Designing a minibinder against a DUF6462 family protein

The target was a DUF6462 family protein from Butyrivibrio sp. AE3004, possibly a single domain of it: MREGSRARYKEQLKLAKEQGARLLRVKVAEDYFGLARTTLMKYANDCDAVIEVNNNMVWIDREVLENYLLSFRKATSF

The starting design was an 88-residue minibinder: MSEELKEKIAEIREAGTMEEFLVALNNLLVLMAEEYEEAKGEGDEGRTAKAARITQLISDAQDEALEGFSEELKRAFLEKLMAALAES

The site on the target included a helical stretch carrying Arg8, Glu11, Gln12, Leu15 and Gln19, and a loop running through Ala21, Arg22, Leu23 and Arg25. Strand residues Ile51, Val53, Met57 and Trp59 formed a hydrophobic surface with Leu23. The binder faced this site with its second and third helices.

All structures and effects described here came from computational prediction, and none was measured in the laboratory. Each step made one or more substitutions in the binder and was compared with the reference, meaning the best design up to that point.

Step 1. L29E was predicted to impair binding severely. Binder Leu29, on helix 2, had rested against target Leu23 and Trp59, and with glutamate in its place no reliable bound structure emerged. Burying a carboxylate against nonpolar side chains costs it its water and offers no opposite charge in return, which probably accounted for the loss. The starting design remained the reference.

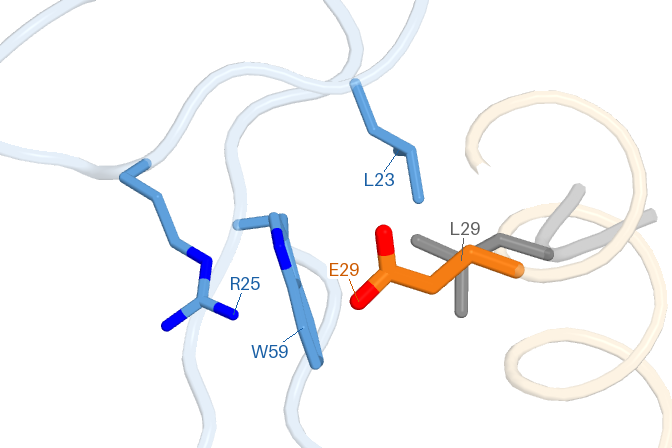
L29E beside target Leu23, Arg25 and Trp59, with the old side chain in gray, the new one in orange and target residues in blue. Only one of the repeated predictions is pictured each time, with dashes for its possible hydrogen bonds; the text counts only contacts that most of the models share.

Step 2. L29M was predicted to bind worse and was discarded. Methionine touched the same target residues as leucine, Leu23 and Trp59, while binder Gln62 lost its hydrogen bond to target Arg25. Hydrophobicity alone seemed insufficient here: branched leucine may have fitted the space better than the longer, more flexible methionine.

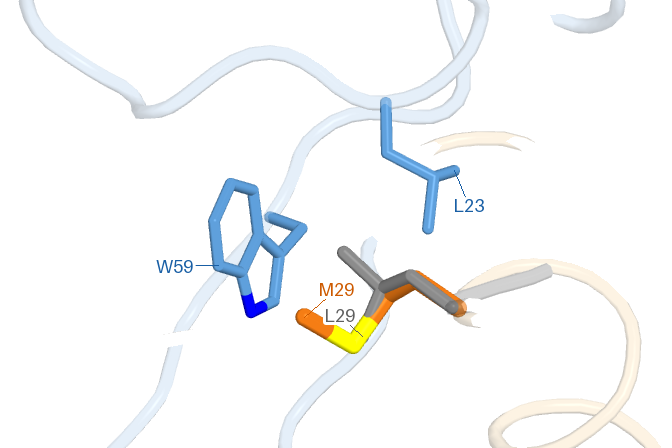
L29M with target Leu23 and Trp59.

Step 3. M18L was predicted to be neutral. On helix 2, methionine had only grazed target Glu11, whereas leucine lay against it. A nonpolar group presumably had little to gain from closer contact with a charged residue, and the reference kept Met18.

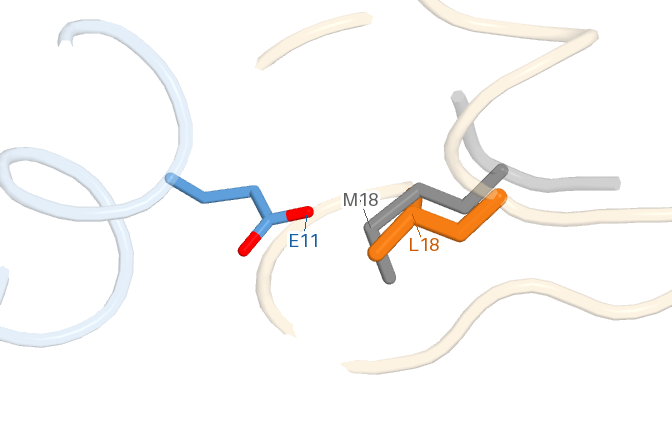
M18L next to target Glu11.

Step 4. With L22V, predicted affinity was essentially unchanged, so Leu22 stayed. The smaller valine still reached target Leu15 from helix 2, suggesting some latitude in the size of this hydrophobic contact. The hydrogen bond from binder Gln62 to target Arg25 disappeared again, this time at no evident cost, making it a doubtful explanation for step 2.

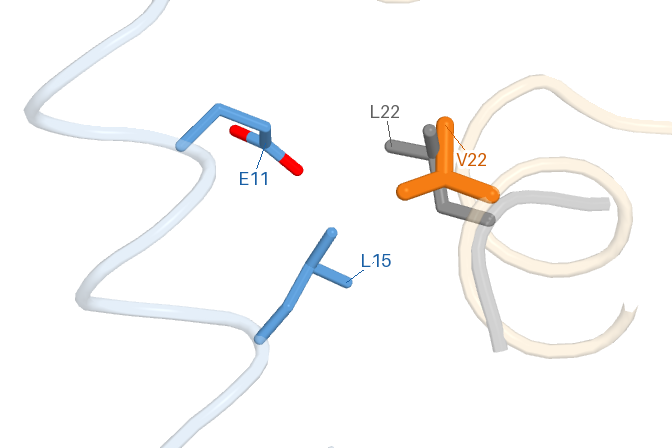
L22V near target Glu11 and Leu15.

Step 5. A33V + Y36W + E37N + L66K was predicted to destabilize the complex and was not kept. On helix 2, Val33 added target Leu23 to the existing Ile51 contact, and Asn37 made no lasting contact where glutamate had brushed target Glu52. Trp36 still met target Val53 but lacked tyrosine's hydrogen bond to the Asn54 backbone. On helix 3, Lys66 kept leucine's contact with target Arg8, lost Glu11 and Gln12, and brought a positive charge near Arg25. The missing bond and the repulsion were both plausible causes, but neither was isolated.

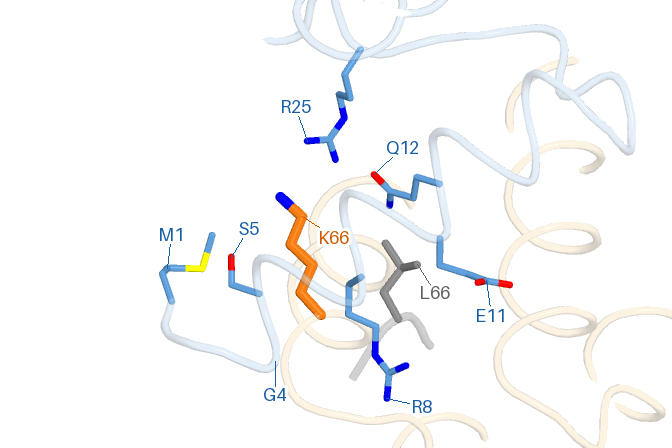
L66K among target Arg8, Glu11, Gln12 and Arg25.

Step 6. V23L was predicted to improve binding and became the reference. Binder Val23, on helix 2, had touched target Gln19, and the longer leucine reached Ala21 as well. The added nonpolar contact may have supplied the gain. It came despite the loss of the Gln62 hydrogen bond and the Asp63 salt bridge from the binder to target Arg25.

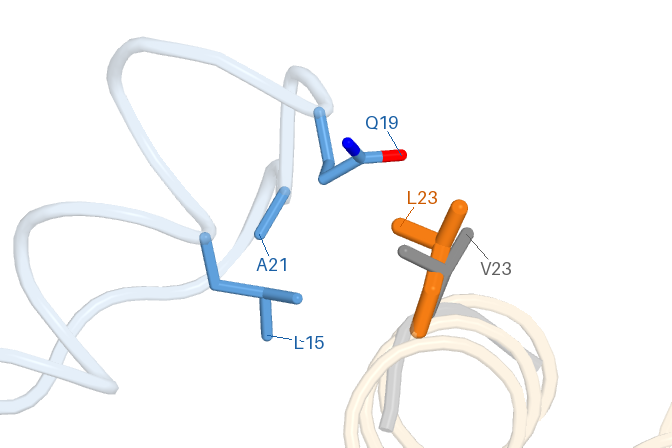
V23L with target Leu15, Gln19 and Ala21.

Step 7. Predicted affinity decreased with Q62R, which was dropped. In the reference, Gln62 on helix 3 only skimmed target Trp59. Arginine hydrogen-bonded to target Gln12 but also lay against the positively charged Arg25, and binder Leu66 lost contact with target Glu11. Repulsion between the arginines may have outweighed the new hydrogen bond.

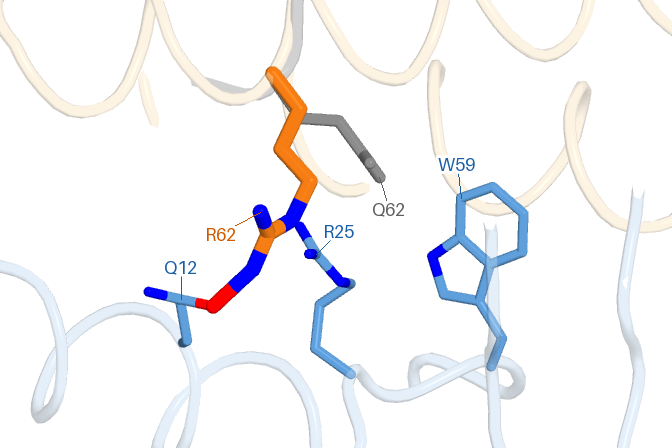
Q62R near target Gln12, Arg25 and Trp59.

Step 8. E67Q was predicted to leave binding about the same. Binder Glu67, on helix 3, had both touched target Arg8 and formed a salt bridge with it, and glutamine kept the contact without the charge pairing. The bridge apparently contributed little, as is common when water competes for both charges. Glu67 was retained.

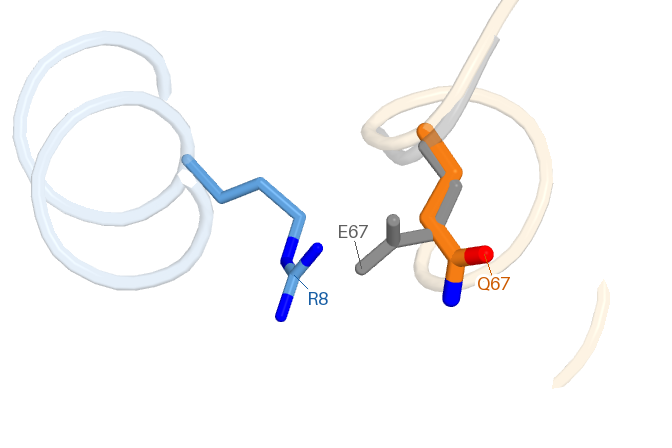
E67Q beside target Arg8.

Step 9. T55W was predicted to be deleterious. Threonine, on helix 3, had contacted target Val53 and Met57, and tryptophan extended this to Leu23, Ile51 and Trp59. Binder Asp63 regained its salt bridge with target Arg25, but binder Leu29 lost its contact with target Leu23. The large ring may have crowded out packing that was already useful. The reference kept Thr55.

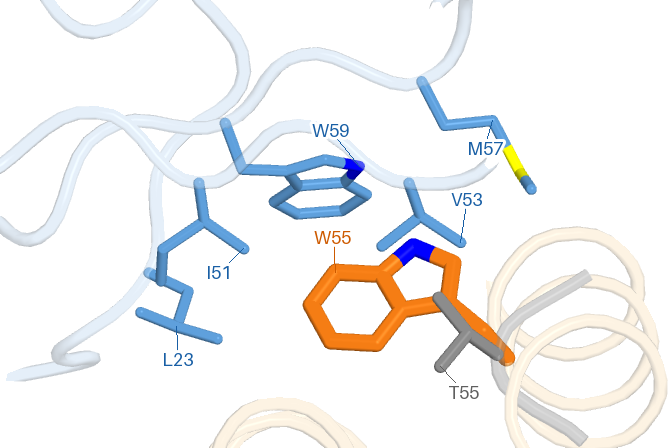
T55W against target Leu23, Ile51, Val53, Met57 and Trp59.

Step 10. A33L had little effect on predicted affinity and was not adopted. Alanine had touched only target Ile51, while leucine also reached Leu23 and Trp59. However, binder Tyr36, a helical turn away, lost its hydrogen bond to the target Asn54 backbone. The gain and the loss may have roughly cancelled.

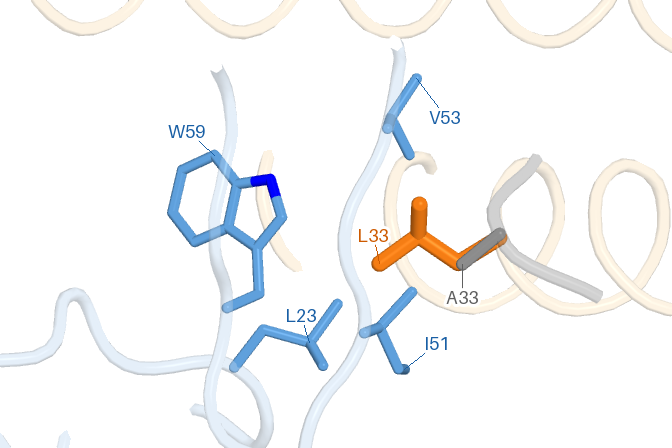
A33L with target Leu23, Ile51, Val53 and Trp59.

Step 11. L23H + L29V + E37M + L66Q was predicted to bind far worse, leaving the reference unchanged. Binder His23 exchanged target Gln19 and Ala21 for Leu15, which binder Leu22 no longer touched. Val29 still met target Leu23 and Trp59, Met37 gained Ile51, and Gln66 kept Arg8 and Gln12 but lost Glu11. The salt bridge from binder Asp63 to target Arg25 returned. Poorer hydrophobic packing along helix 2 was one possible cause, though no single substitution could be blamed.

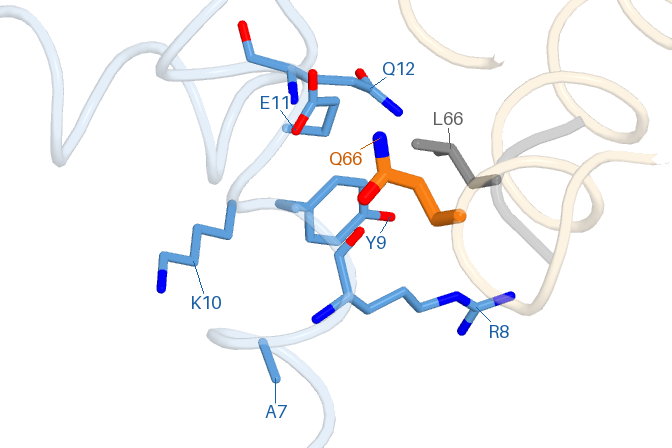
L66Q beside target Arg8, Glu11, Gln12 and their neighbors.

Step 12. L66S was predicted to stabilize the complex and was carried into the new reference. Leucine had lain across target Arg8, Glu11 and Gln12, whereas serine touched only Arg8. Elsewhere on helix 3, Asp63 gained contact and a salt bridge with target Arg8, and Ser59 gained a backbone hydrogen bond with target Arg25. A small polar side chain may have suited this charged surface and let its neighbors settle more favorably.

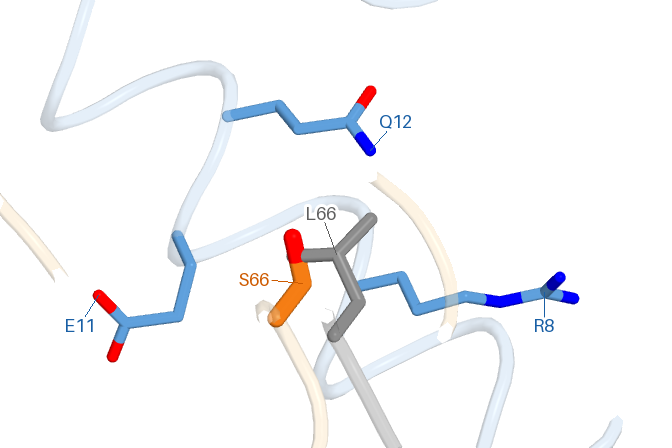
L66S with target Arg8, Glu11 and Gln12.

Step 13. N26L was predicted to be strongly deleterious and was rejected. Binder Asn26, on helix 2, had touched target Ala21 and hydrogen-bonded to the backbone of Arg22 and Leu23. With leucine, the binder could not be placed with confidence. Leucine is similar in size but its side chain cannot form hydrogen bonds, so it probably left the loop's backbone groups covered and without partners.

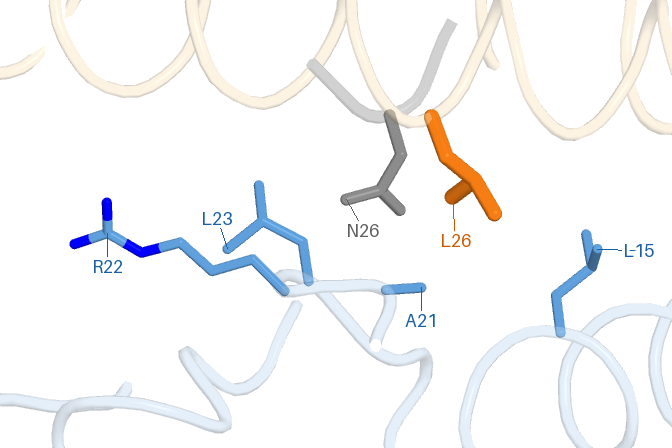
N26L near target Leu15, Ala21, Arg22 and Leu23.

Step 14. N26D was predicted to bind about as well as the reference, which kept Asn26. Aspartate preserved the hydrogen bonds to the backbone of target Arg22 and Leu23, and lay against Arg22 as well as Ala21. Together with step 13, this suggested that the position needed a short side chain able to accept hydrogen bonds, whether charged or not.

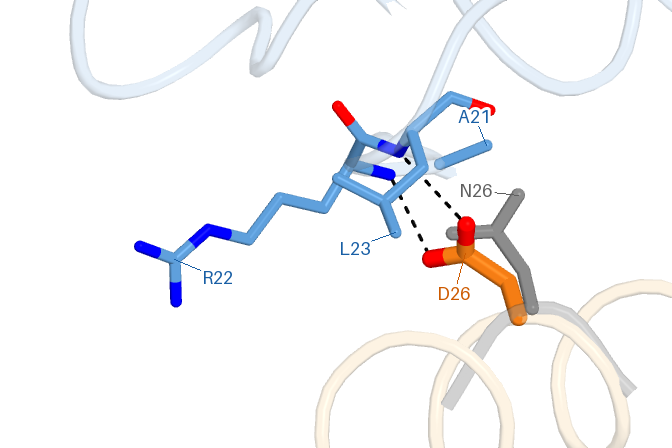
N26D with target Ala21, Arg22 and Leu23.

Step 15. Predicted affinity fell sharply with M18N + E19L + L23W + Q62S, and the set was discarded. Asn18 replaced methionine's packing on target Glu11 with a hydrogen bond. Leu19 removed a negative charge near target Glu18 and touched Leu15 and Gln19, but gave up glutamate's hydrogen bond to Gln19. Trp23 spread beyond target Gln19 to Leu15 and Ala21, while Ser62, like glutamine, hardly met the target. These contacts did not explain so large a loss, although crowding by tryptophan was conceivable.

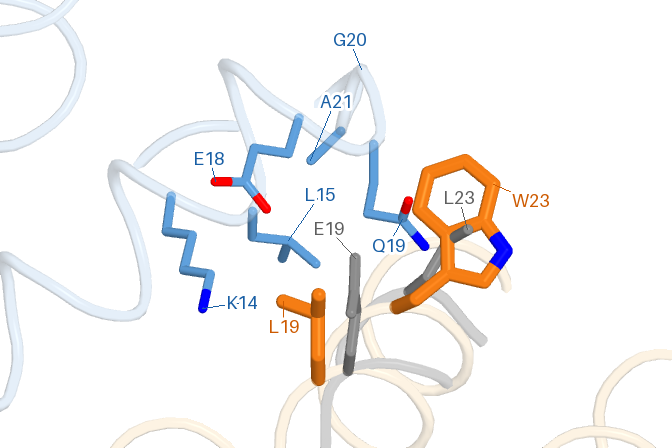
L23W and E19L near target Leu15, Glu18, Gln19 and Ala21.

Step 16. M18K + E19T + N26D + T55I was predicted to be beneficial, and all four substitutions entered the reference. Lys18 lay against target Glu11 as methionine had, now with a complementary charge, although no salt bridge appeared. Thr19 kept contact with target Gln19, losing the hydrogen bond but also the negative charge near Glu18. Asp26 preserved the bonds to the loop backbone. Ile55 met target Val53, Met57 and Trp59, as threonine had in the preceding reference, with a fully nonpolar side chain. Binder Ala52 lost contact with target Asn54. Since N26D alone had been neutral, the gain probably involved the other substitutions, whose shares could not be separated.

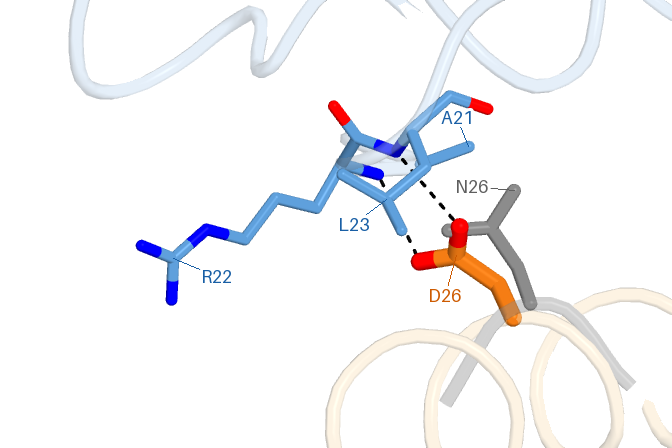
N26D beside target Ala21, Arg22 and Leu23.

Step 17. S66A was predicted to impair binding, so Ser66 stayed. Serine in this reference touched target Arg8 and Glu11, and so did alanine, leaving the difference unexplained by contacts. Small size alone seemed not to be enough. The hydroxyl may have suited the polar surroundings, although it showed no hydrogen bond to the target.

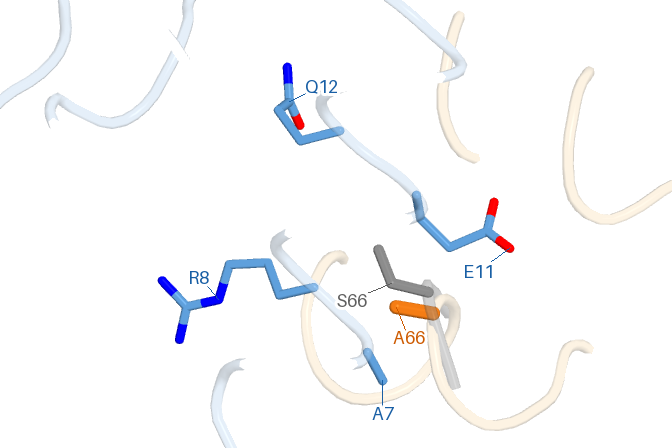
S66A near target Ala7, Arg8, Glu11 and Gln12.

Step 18. D26F + L29A + Q56S + E67D was predicted to destabilize the complex greatly and was not kept. No trustworthy bound structure was obtained. Phe26 could not make aspartate's hydrogen bonds to the target loop, and Ala29 removed most of the side chain that had met target Leu23 and Trp59. Ser56 and Asp67 shortened helix 3 residues that had reached target Met57 and Arg8, respectively. Earlier steps made positions 26 and 29 the likeliest causes, without establishing either.

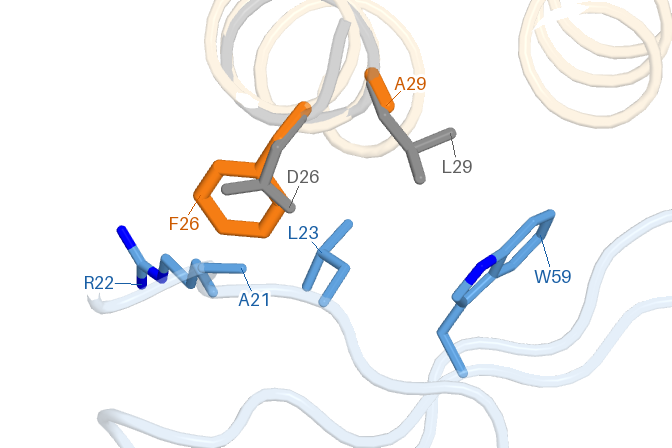
D26F and L29A near target Ala21, Arg22, Leu23 and Trp59, with the variant laid onto the earlier design's pose.

The best design overall was the one from step 16, carrying M18K + E19T + V23L + N26D + T55I + L66S. Its interface was modelled with confidence, and it was predicted to bind far better than the starting design.

Its sequence was: MSEELKEKIAEIREAGTKTEFLLALDNLLVLMAEEYEEAKGEGDEGRTAKAARIIQLISDAQDEASEGFSEELKRAFLEKLMAALAES

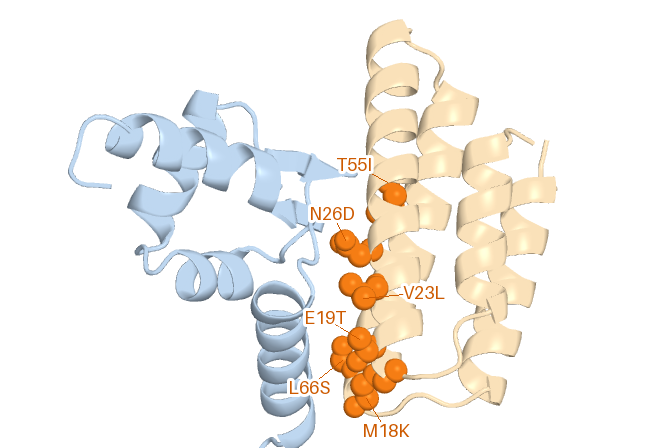
The whole final complex, with the target in pale blue, the binder in pale orange and side chains that differ from the start as orange spheres.

For this target, the predictions favored a binder built around positions 26 and 29 on helix 2. Position 26 needed asparagine or aspartate to hydrogen-bond to the backbone of target Arg22 and Leu23. Position 29 did best with leucine against target Leu23 and Trp59. Around these, medium-sized hydrophobic side chains were preferred or tolerated: leucine at 23 near target Gln19, leucine or valine at 22 against Leu15, and isoleucine at 55 on the strands, though this last was seen only in combination. Binder Val30, Ala33 and Tyr36 completed that face.

Toward target Arg8, Glu11 and Arg25, the predictions favored a polar helix 3, with serine at 66 rather than leucine or alanine. Binder Ser59 and Asp63 paired with target Arg25 in the final model but were never varied, and the charge at 67 appeared dispensable. The choices to avoid were a nonpolar side chain at 26, glutamate or methionine at 29, tryptophan at 55, and a positive charge close to target Arg25. Throughout, a suitable shape and chemistry appeared to matter more than how much of the target a side chain touched.